The target was the bacterial flagellar basal-body rod protein FlgC.

Target sequence: MFNTIDVLASGLSAARTRVNVLASNIANAETTSTPEGGPYKRRDVVQVATSASSTFSSTLDRLSLYRPSIQAVIADQSEPRKLYQPGHPDADKEGYVAYPNINIVSTMTDLMSASRLYQANVTALESARRMEQEAIRLSQRF

Starting binder sequence: DDFDFSDEKFSSLTLDEAEQGARLLTLAIRQASSGEDPDEFIIALLRAILGGLREAVRRKRREEDQ

The predicted pose of the binder on its target:
């Protein structure tokens, strides 16, 4: 109970990051040139353990879904897709263009799932905030 | 931030894939809009993607008729 708002806020931040990353991958699925050089690199969100407890917590490890987590956004290091398009401005000397390694359809499916989780987190956080505010108001009236 | 989902971003999709994507996003928007307090961030994002997909479907259908 004491960490309910913090857990929900952490989950909401993580869910929003996942939605933004998937949207960015869709928007850049055919981006062949970036300021860093080369095609847009697909970004993935990975779960990173956030527990910094100095005490043993084996019982709490089974509850890892309920504790705050930090997600890292990493760039895909796999080889880009190359397509033969010799007239393309970004074609190399052999006529190939490097494209991001992104499957748009599968990414849209992932985005739909991430959107459902984001909305669920918003709803849960708003409900928890309303209950906290009401408890404070009742306390102040008495 | 603001993302660009113009129909050009979907040029690699087949017509069937673009139509499937549009149907799935329509359902997702309906589900996101049916909650007690729908989040405008999610709905606006899904609508932007759906708009680009619908334009891509229209373009691909014109190409088939030629």
């Amino acid at each position: 109970m004491f960490n309910t708002i913090d857990v929900l806020a952490s989950g909401l931040s993580a869910a929003r990051t996942r939605v933004n990353v998937l949207a960015s991958n869709i928007a850049n699925a055919e981006t062949t040139s970036t300021p860093e050089g080369g095609p847009y690199k697909r970004r993935d969100v990975v779960q990173v353990a956030t527990s910094a407890s100095s005490t043993f917590s084996s019982t709490l490890d089974r509850l890892s879904l309920y504790r705050p987590s930090i997600q890292a956004v990493i760039a895909d290091q796999s080889e880009p897709r190359k397509l033969y398009q010799p007239g393309h401005p970004d074609a190399d000397k052999e006529g190939y263009v490097a494209y991001p390694n992104i499957n748009i359809v599968s990414t849209m499916t992932d985005l739909m799932s991430a959107s459902r989780l984001y909305q669920a987190n918003v709803t849960a956080l708003e409900s928890a905030r309303r209950m906290e505010q009401e408890a404070i108001r009742l306390s102040q009236r008495f | 931030d603001d993302f660009d989902f113009s129909d050009e971003k979907f040029s690699s999709l087949t017509l069937d894939e673009a139509e499937q994507g549009a149907r799935l996003l329509t359902l997702a928007i309906r589900q996101a809009s049916s909650g007690e307090d729908p989040d405008e961030f999610i709905i606006a994002l899904l609508r932007a993607i759906l708009g680009g997909l619908r334009e891509a479907v229209r373009r691909k259908r014109r190409e088939e008729d030629q």

Every structure and outcome below reflects a computational model's view of the interface, and none was measured at the bench.

Design 1. With L13G present, the binder's predicted hold on the target loosened greatly. L13, in the binder's N-terminal loop, had rested against target I104, and without it the model could not place the binder reliably. Glycine removes the hydrophobic side chain and frees the backbone, and either effect may have mattered. The starting sequence remained the template, the best design so far and the basis for the next edit.

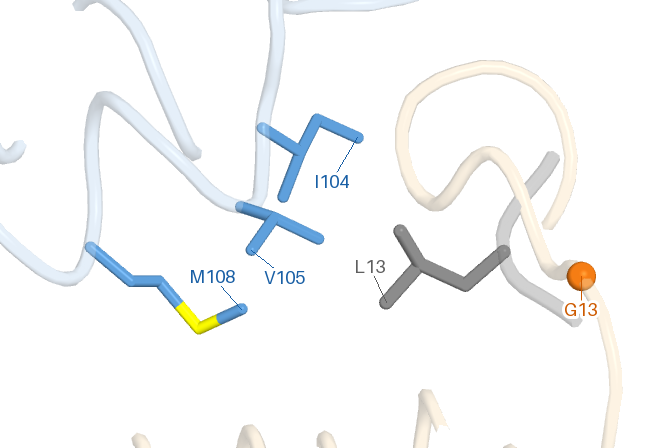
L13G laid onto the template's pose near target I104, V105 and M108, with the old side chain in gray, the new residue in orange and target residues in blue. In every panel, a dashed line is a polar contact in that particular model; the discussion ignores those that don't recur across predictions.

Design 2. Next came E17W, which made predicted binding far worse. E17, on the binder's first helix, had only grazed target V105, yet the variant had no dependable bound arrangement. So light a contact did not explain the loss, though the bulky indole may have lacked room. The edit was dropped.

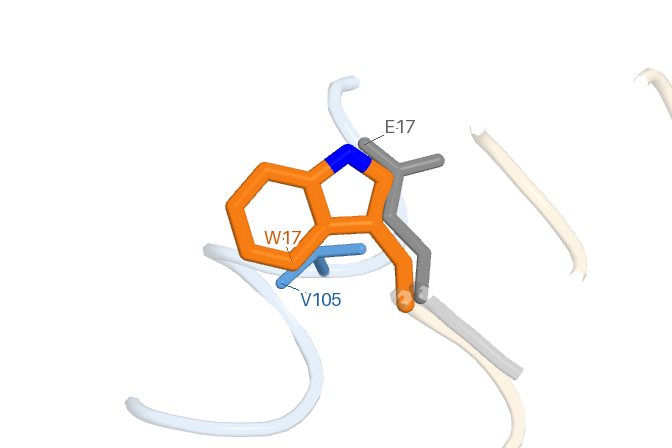
E17W laid onto the template's pose beside target V105.

Design 3. D1Q versus the template: far stronger in the prediction. Binder D1 had made no consistent contact, whereas Q1 lay against target N20, and binder L46 gained a contact with target L111. A longer, neutral amide may have suited the asparagine better than a short carboxylate, while also easing repulsion within the binder's acidic N-terminus. The D1Q variant became the template.

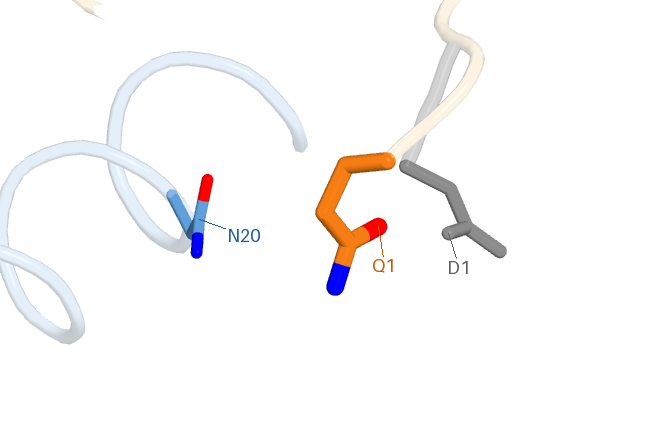
D1Q shown with target N20.

Design 4. F41Y likely made a looser binder than the template, according to the model. F41, on the binder's second helix, had nestled among target R16, V19 and Y118. Y41 instead met target N20 and hydrogen-bonded to it, while binder F3 lost that same asparagine and binder I42 lost target S115. The hydroxyl seemed to have bought a polar bond at the expense of better packing, and F41 was kept.

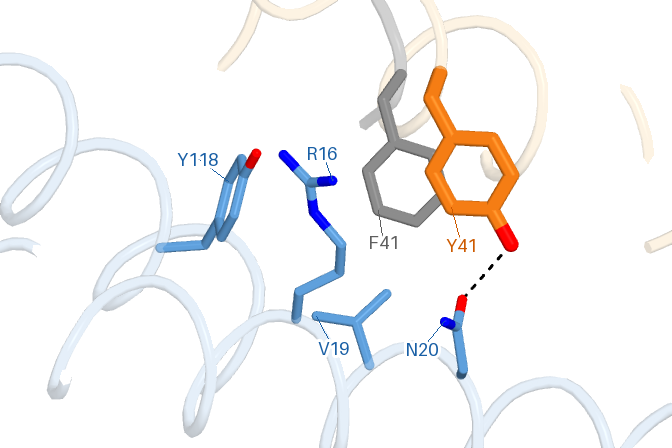
F41Y among target R16, V19, N20 and Y118.

Design 5. Once K9F was in place, the computed grip weakened sharply. The side chain of binder K9 had donated a hydrogen bond to the backbone of target A27, which a phenyl ring cannot do. The variant found no convincing placement, suggesting that this bond helped pin the loop. The template stood.

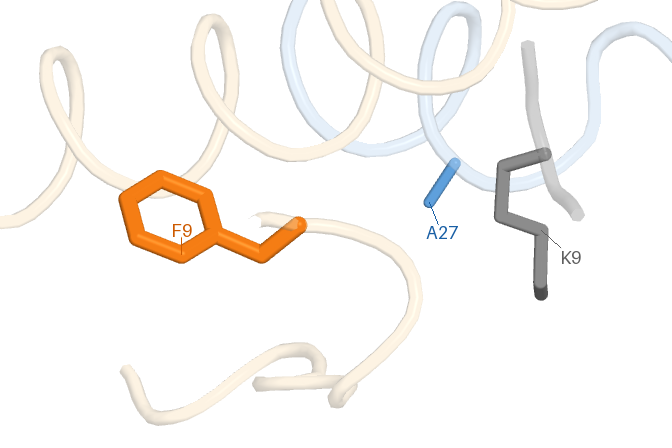
K9F overlaid on the template's pose next to target A27.

Design 6. The edit F5L greatly worsened modelled binding. Binder F5 had spread across target A23, I26 and A27, and with leucine the binding mode became uncertain. Small alanines leave a shallow surface on a helix, which a broad ring probably covered better than a branched chain. F5 stayed.

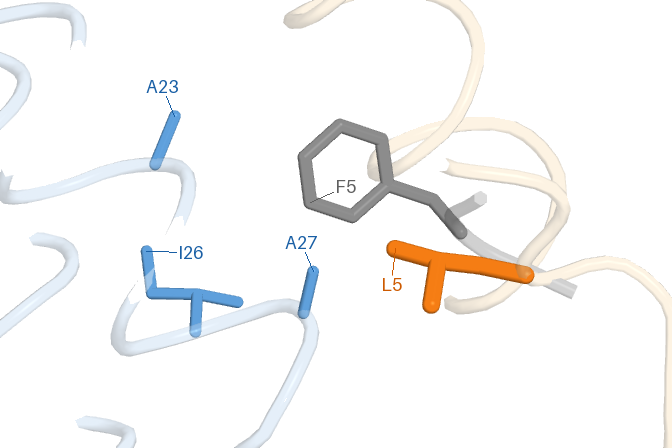
F5L facing target A23, I26 and A27.

Design 7. L53F against the template: predicted to be far weaker. L53, on the binder's second helix, had sat against target M108, and the variant gave no trustworthy complex. Both side chains are hydrophobic, so the size or rigidity of the ring was the likelier problem. The edit was set aside.

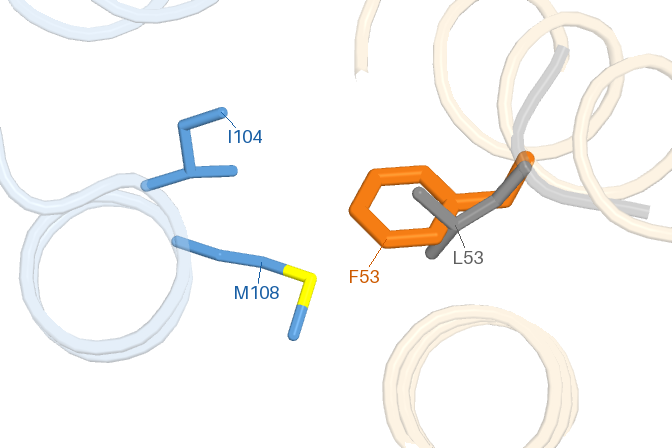
L53F near target I104 and M108.

Design 8. L24V was expected to make a much looser binder than the template. Binder L24 had pressed against target M112, while V24 only brushed target T109. Further off, binder F3 lost target N20 and A27, and binder F41 lost target V19. Valine is shorter and less at home in a helix, and it may have changed how the whole binder sat. L24 was retained.

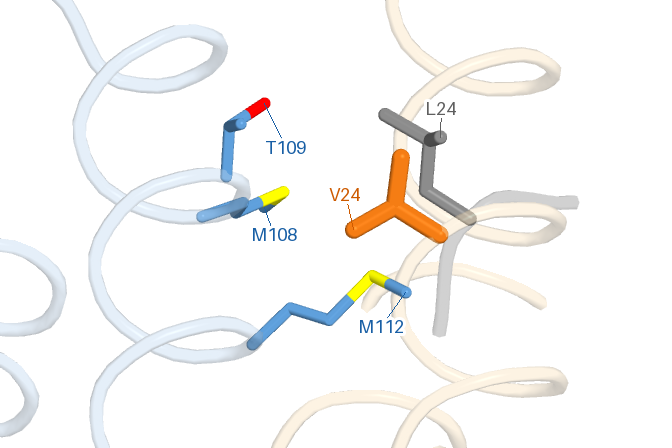
L24V with target M108, T109 and M112.

Design 9. With S11D present, the modelled hold slackened severely. Binder S11 had hydrogen-bonded to target E30 in the starting design, though it made only glancing contact in the template. The aspartate variant could not be positioned with confidence, plausibly because it brought a negative charge up to the glutamate. The template did not change.

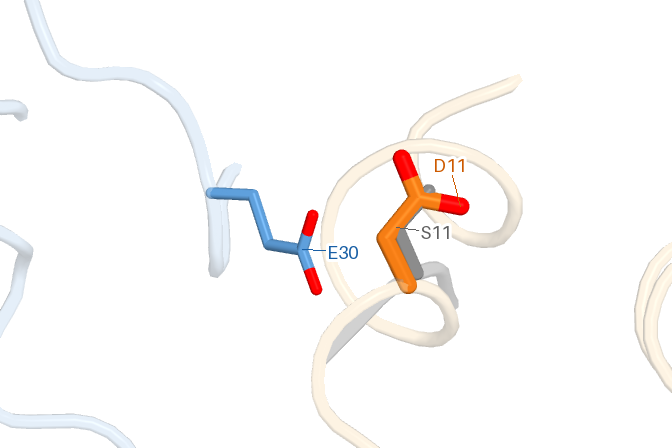
S11D laid onto the template's pose beside target E30.

Design 10. Then came L45V, which left predicted binding much poorer. Binder L45 had covered target A23, but V45 merely skimmed target V19 and A23. Binder F3 also lost target A27, and the hydrogen bond from binder D39 to target Y118 disappeared. Because alanine projects so little, the binder probably needed leucine's length to close the gap. L45 stayed.

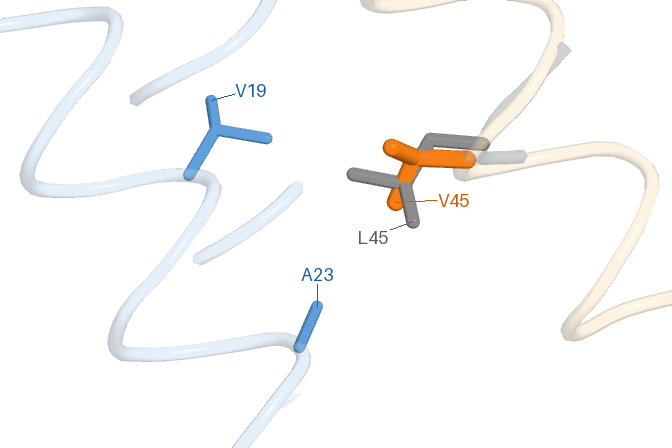
L45V opposite target V19 and A23.

Design 11. K9N compared with the template: far weaker, as computed. The bond from binder K9 to the backbone of target A27 gave way to an uncertain complex, as it had with K9F. Asparagine can donate a hydrogen bond, so polarity alone seemed insufficient. Both results pointed to lysine's reach, its positive charge or the two together, and K9 was kept.

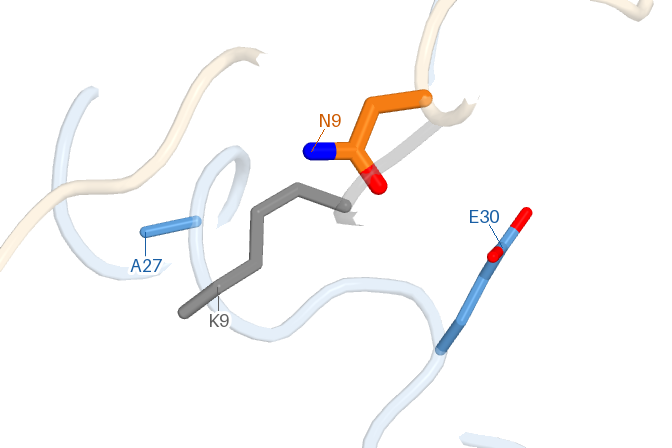
K9N near target A27 and E30.

Design 12. F41Q likely made the binder much looser than the template in the model. The packing of binder F41 against target R16, V19 and Y118 was replaced by faint contact with target Y118 and V122, and the binder sat differently. Taken with F41Y, this suggested a site suited to a wholly nonpolar ring. The edit was discarded.

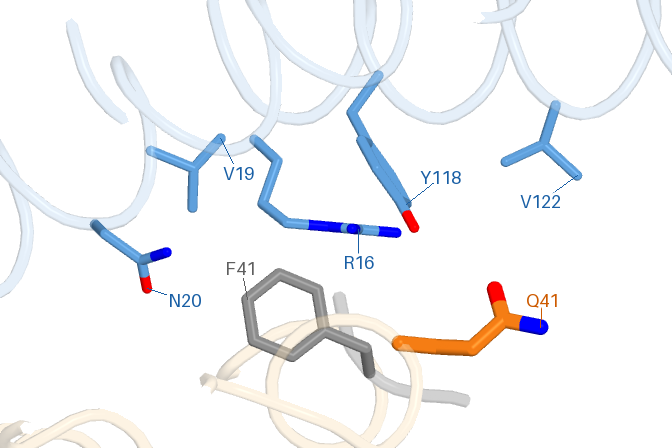
F41Q with target R16, V19, N20, Y118 and V122.

Design 13. When F3V was present, the predicted hold became far looser. Binder F3 had stretched along target N20, A23, S24 and A27, whereas V3 reached only A27. Binder D37 also came close to the similarly charged target E126. Lost coverage of the helix was a likely cause, perhaps compounded by repulsion. F3 remained.

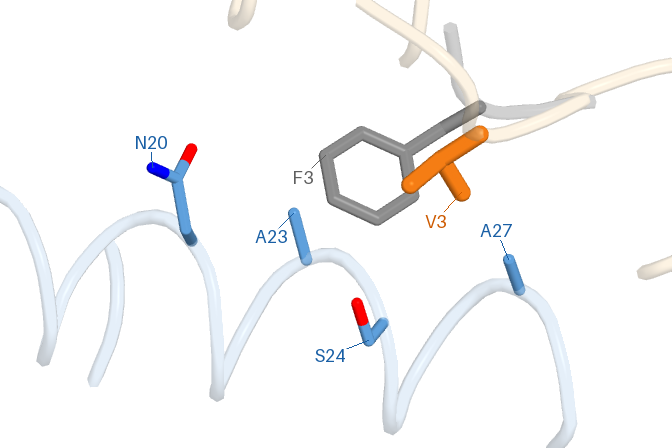
F3V alongside target N20, A23, S24 and A27.

Design 14. The edit L46S greatly reduced computed binding. Binder L46 had leaned on target L111, and with serine the model settled on no reliable arrangement. A small hydroxyl side chain presumably could not fill the hydrophobic space that leucine had occupied. The template was unchanged.

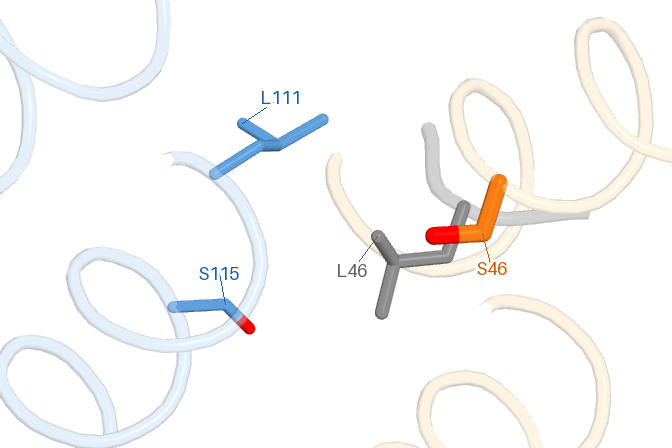
L46S near target L111 and S115.

Design 15. I42K versus the template: much weaker by prediction. Binder I42 had fitted among target V19, S115 and Y118, and the variant's placement was doubtful. Lysine would have carried a charge into a largely nonpolar site with no acidic partner, which probably explained the loss. I42 was kept.

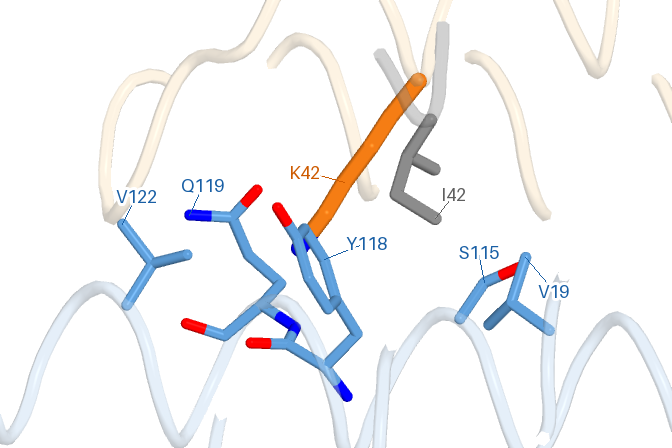
I42K laid onto the template's pose among target V19, S115, Y118, Q119 and V122.

Design 16. A28K was predicted to make a looser binder than the template. A28, on the binder's first helix, had touched target M112. K28 preserved that contact but put its positive charge near target R116, so repulsion was the simplest reading. The edit was not carried forward.

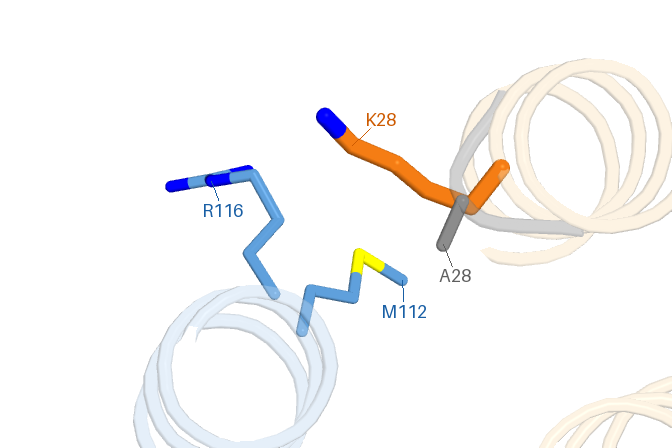
A28K beside target M112 and R116.

Design 17. With L46R in place, the expected hold on the target fell steeply. Binder L46's contact with target L111 was again replaced by an unreliable complex. Since both small serine and long arginine fared badly, the position appeared to need hydrophobic character and not simply bulk. L46 stayed.

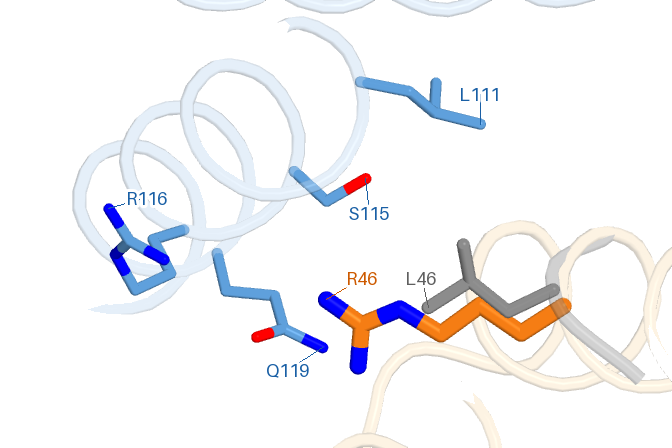
L46R with target L111, S115, R116 and Q119.

Design 18. Next was L53I, which made modelled binding far worse. Binder L53 had met target M108, but the isoleucine variant could not be seated convincingly. Isoleucine matches leucine in size and branches closer to the backbone, so this result and L53F together implied a strict requirement for shape. The template stood.

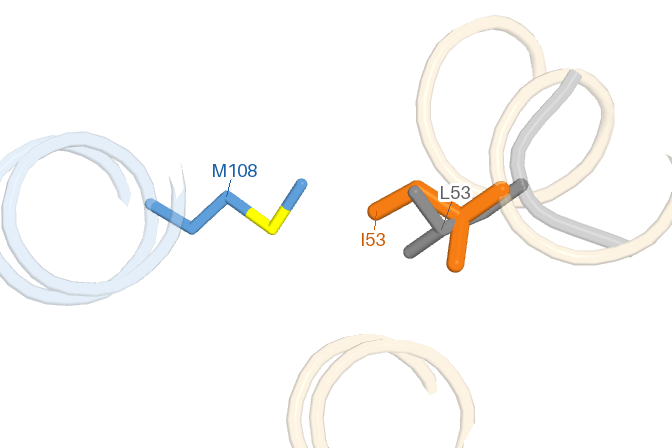
L53I overlaid on the template's pose next to target M108.

Design 19. D7E against the template: stronger in the prediction. Neither D7 nor E7, in the binder's N-terminal loop, made lasting contact with the target, although binder D39 gained a contact with target V122. The edit kept the charge and added a methylene, and the contacts did not explain how that helped. This variant became the template.

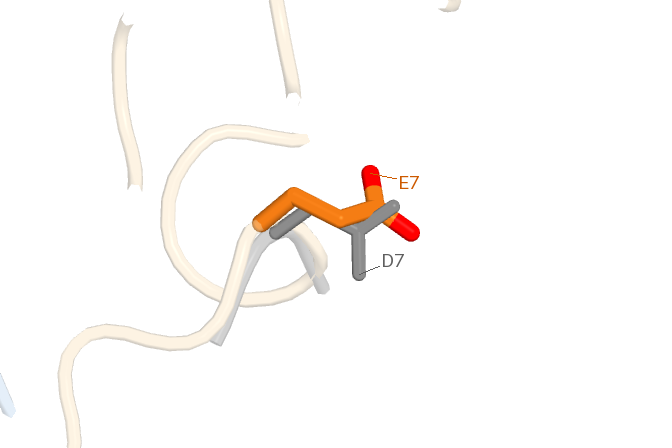
D7E, with no target residue close enough to be drawn.

The best design overall carried D1Q and D7E. It was predicted to bind far better than the start, and its interface was modelled with confidence.

Final binder sequence: QDFDFSEEKFSSLTLDEAEQGARLLTLAIRQASSGEDPDEFIIALLRAILGGLREAVRRKRREEDQ

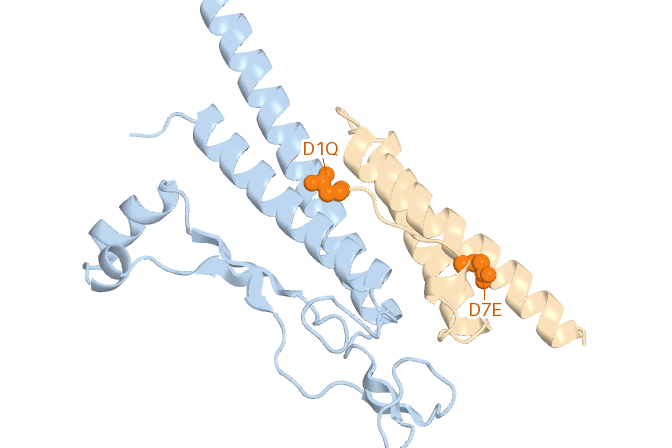
The final complex, with the target in pale blue, the binder in pale orange and the side chains changed by D1Q and D7E as orange spheres.

Taken together, the predictions favored close hydrophobic coverage of FlgC's helices. Phenylalanine was preferred at binder positions 3 and 5, over the shallow target surface around A23 and A27, and at binder position 41, against target R16, V19 and Y118. Aliphatic side chains carried much of the rest: binder L13 at target I104, binder L24 and A28 at target M112, and binder I42, L45, L46 and L53 at target V19, A23, L111 and M108, respectively.

Around this core, the predictions favored lysine at binder position 9 for the backbone of target A27, and serine over aspartate at binder position 11 beside target E30. The final model also had binder F10 against target I26 and I104, binder D39 hydrogen-bonded to target Y118, and binder E36 and D37 in salt bridges with target R130, though no edit tested these positions. The gains came from binder Q1 and E7, peripheral loop residues that held no steady target contact in the final model.

The predictions disfavored shortening or reshaping the core side chains, even conservatively, and putting polar or charged groups in their place. They also argued against tryptophan at binder position 17, an acid beside target E30 and a positive charge beside target R116.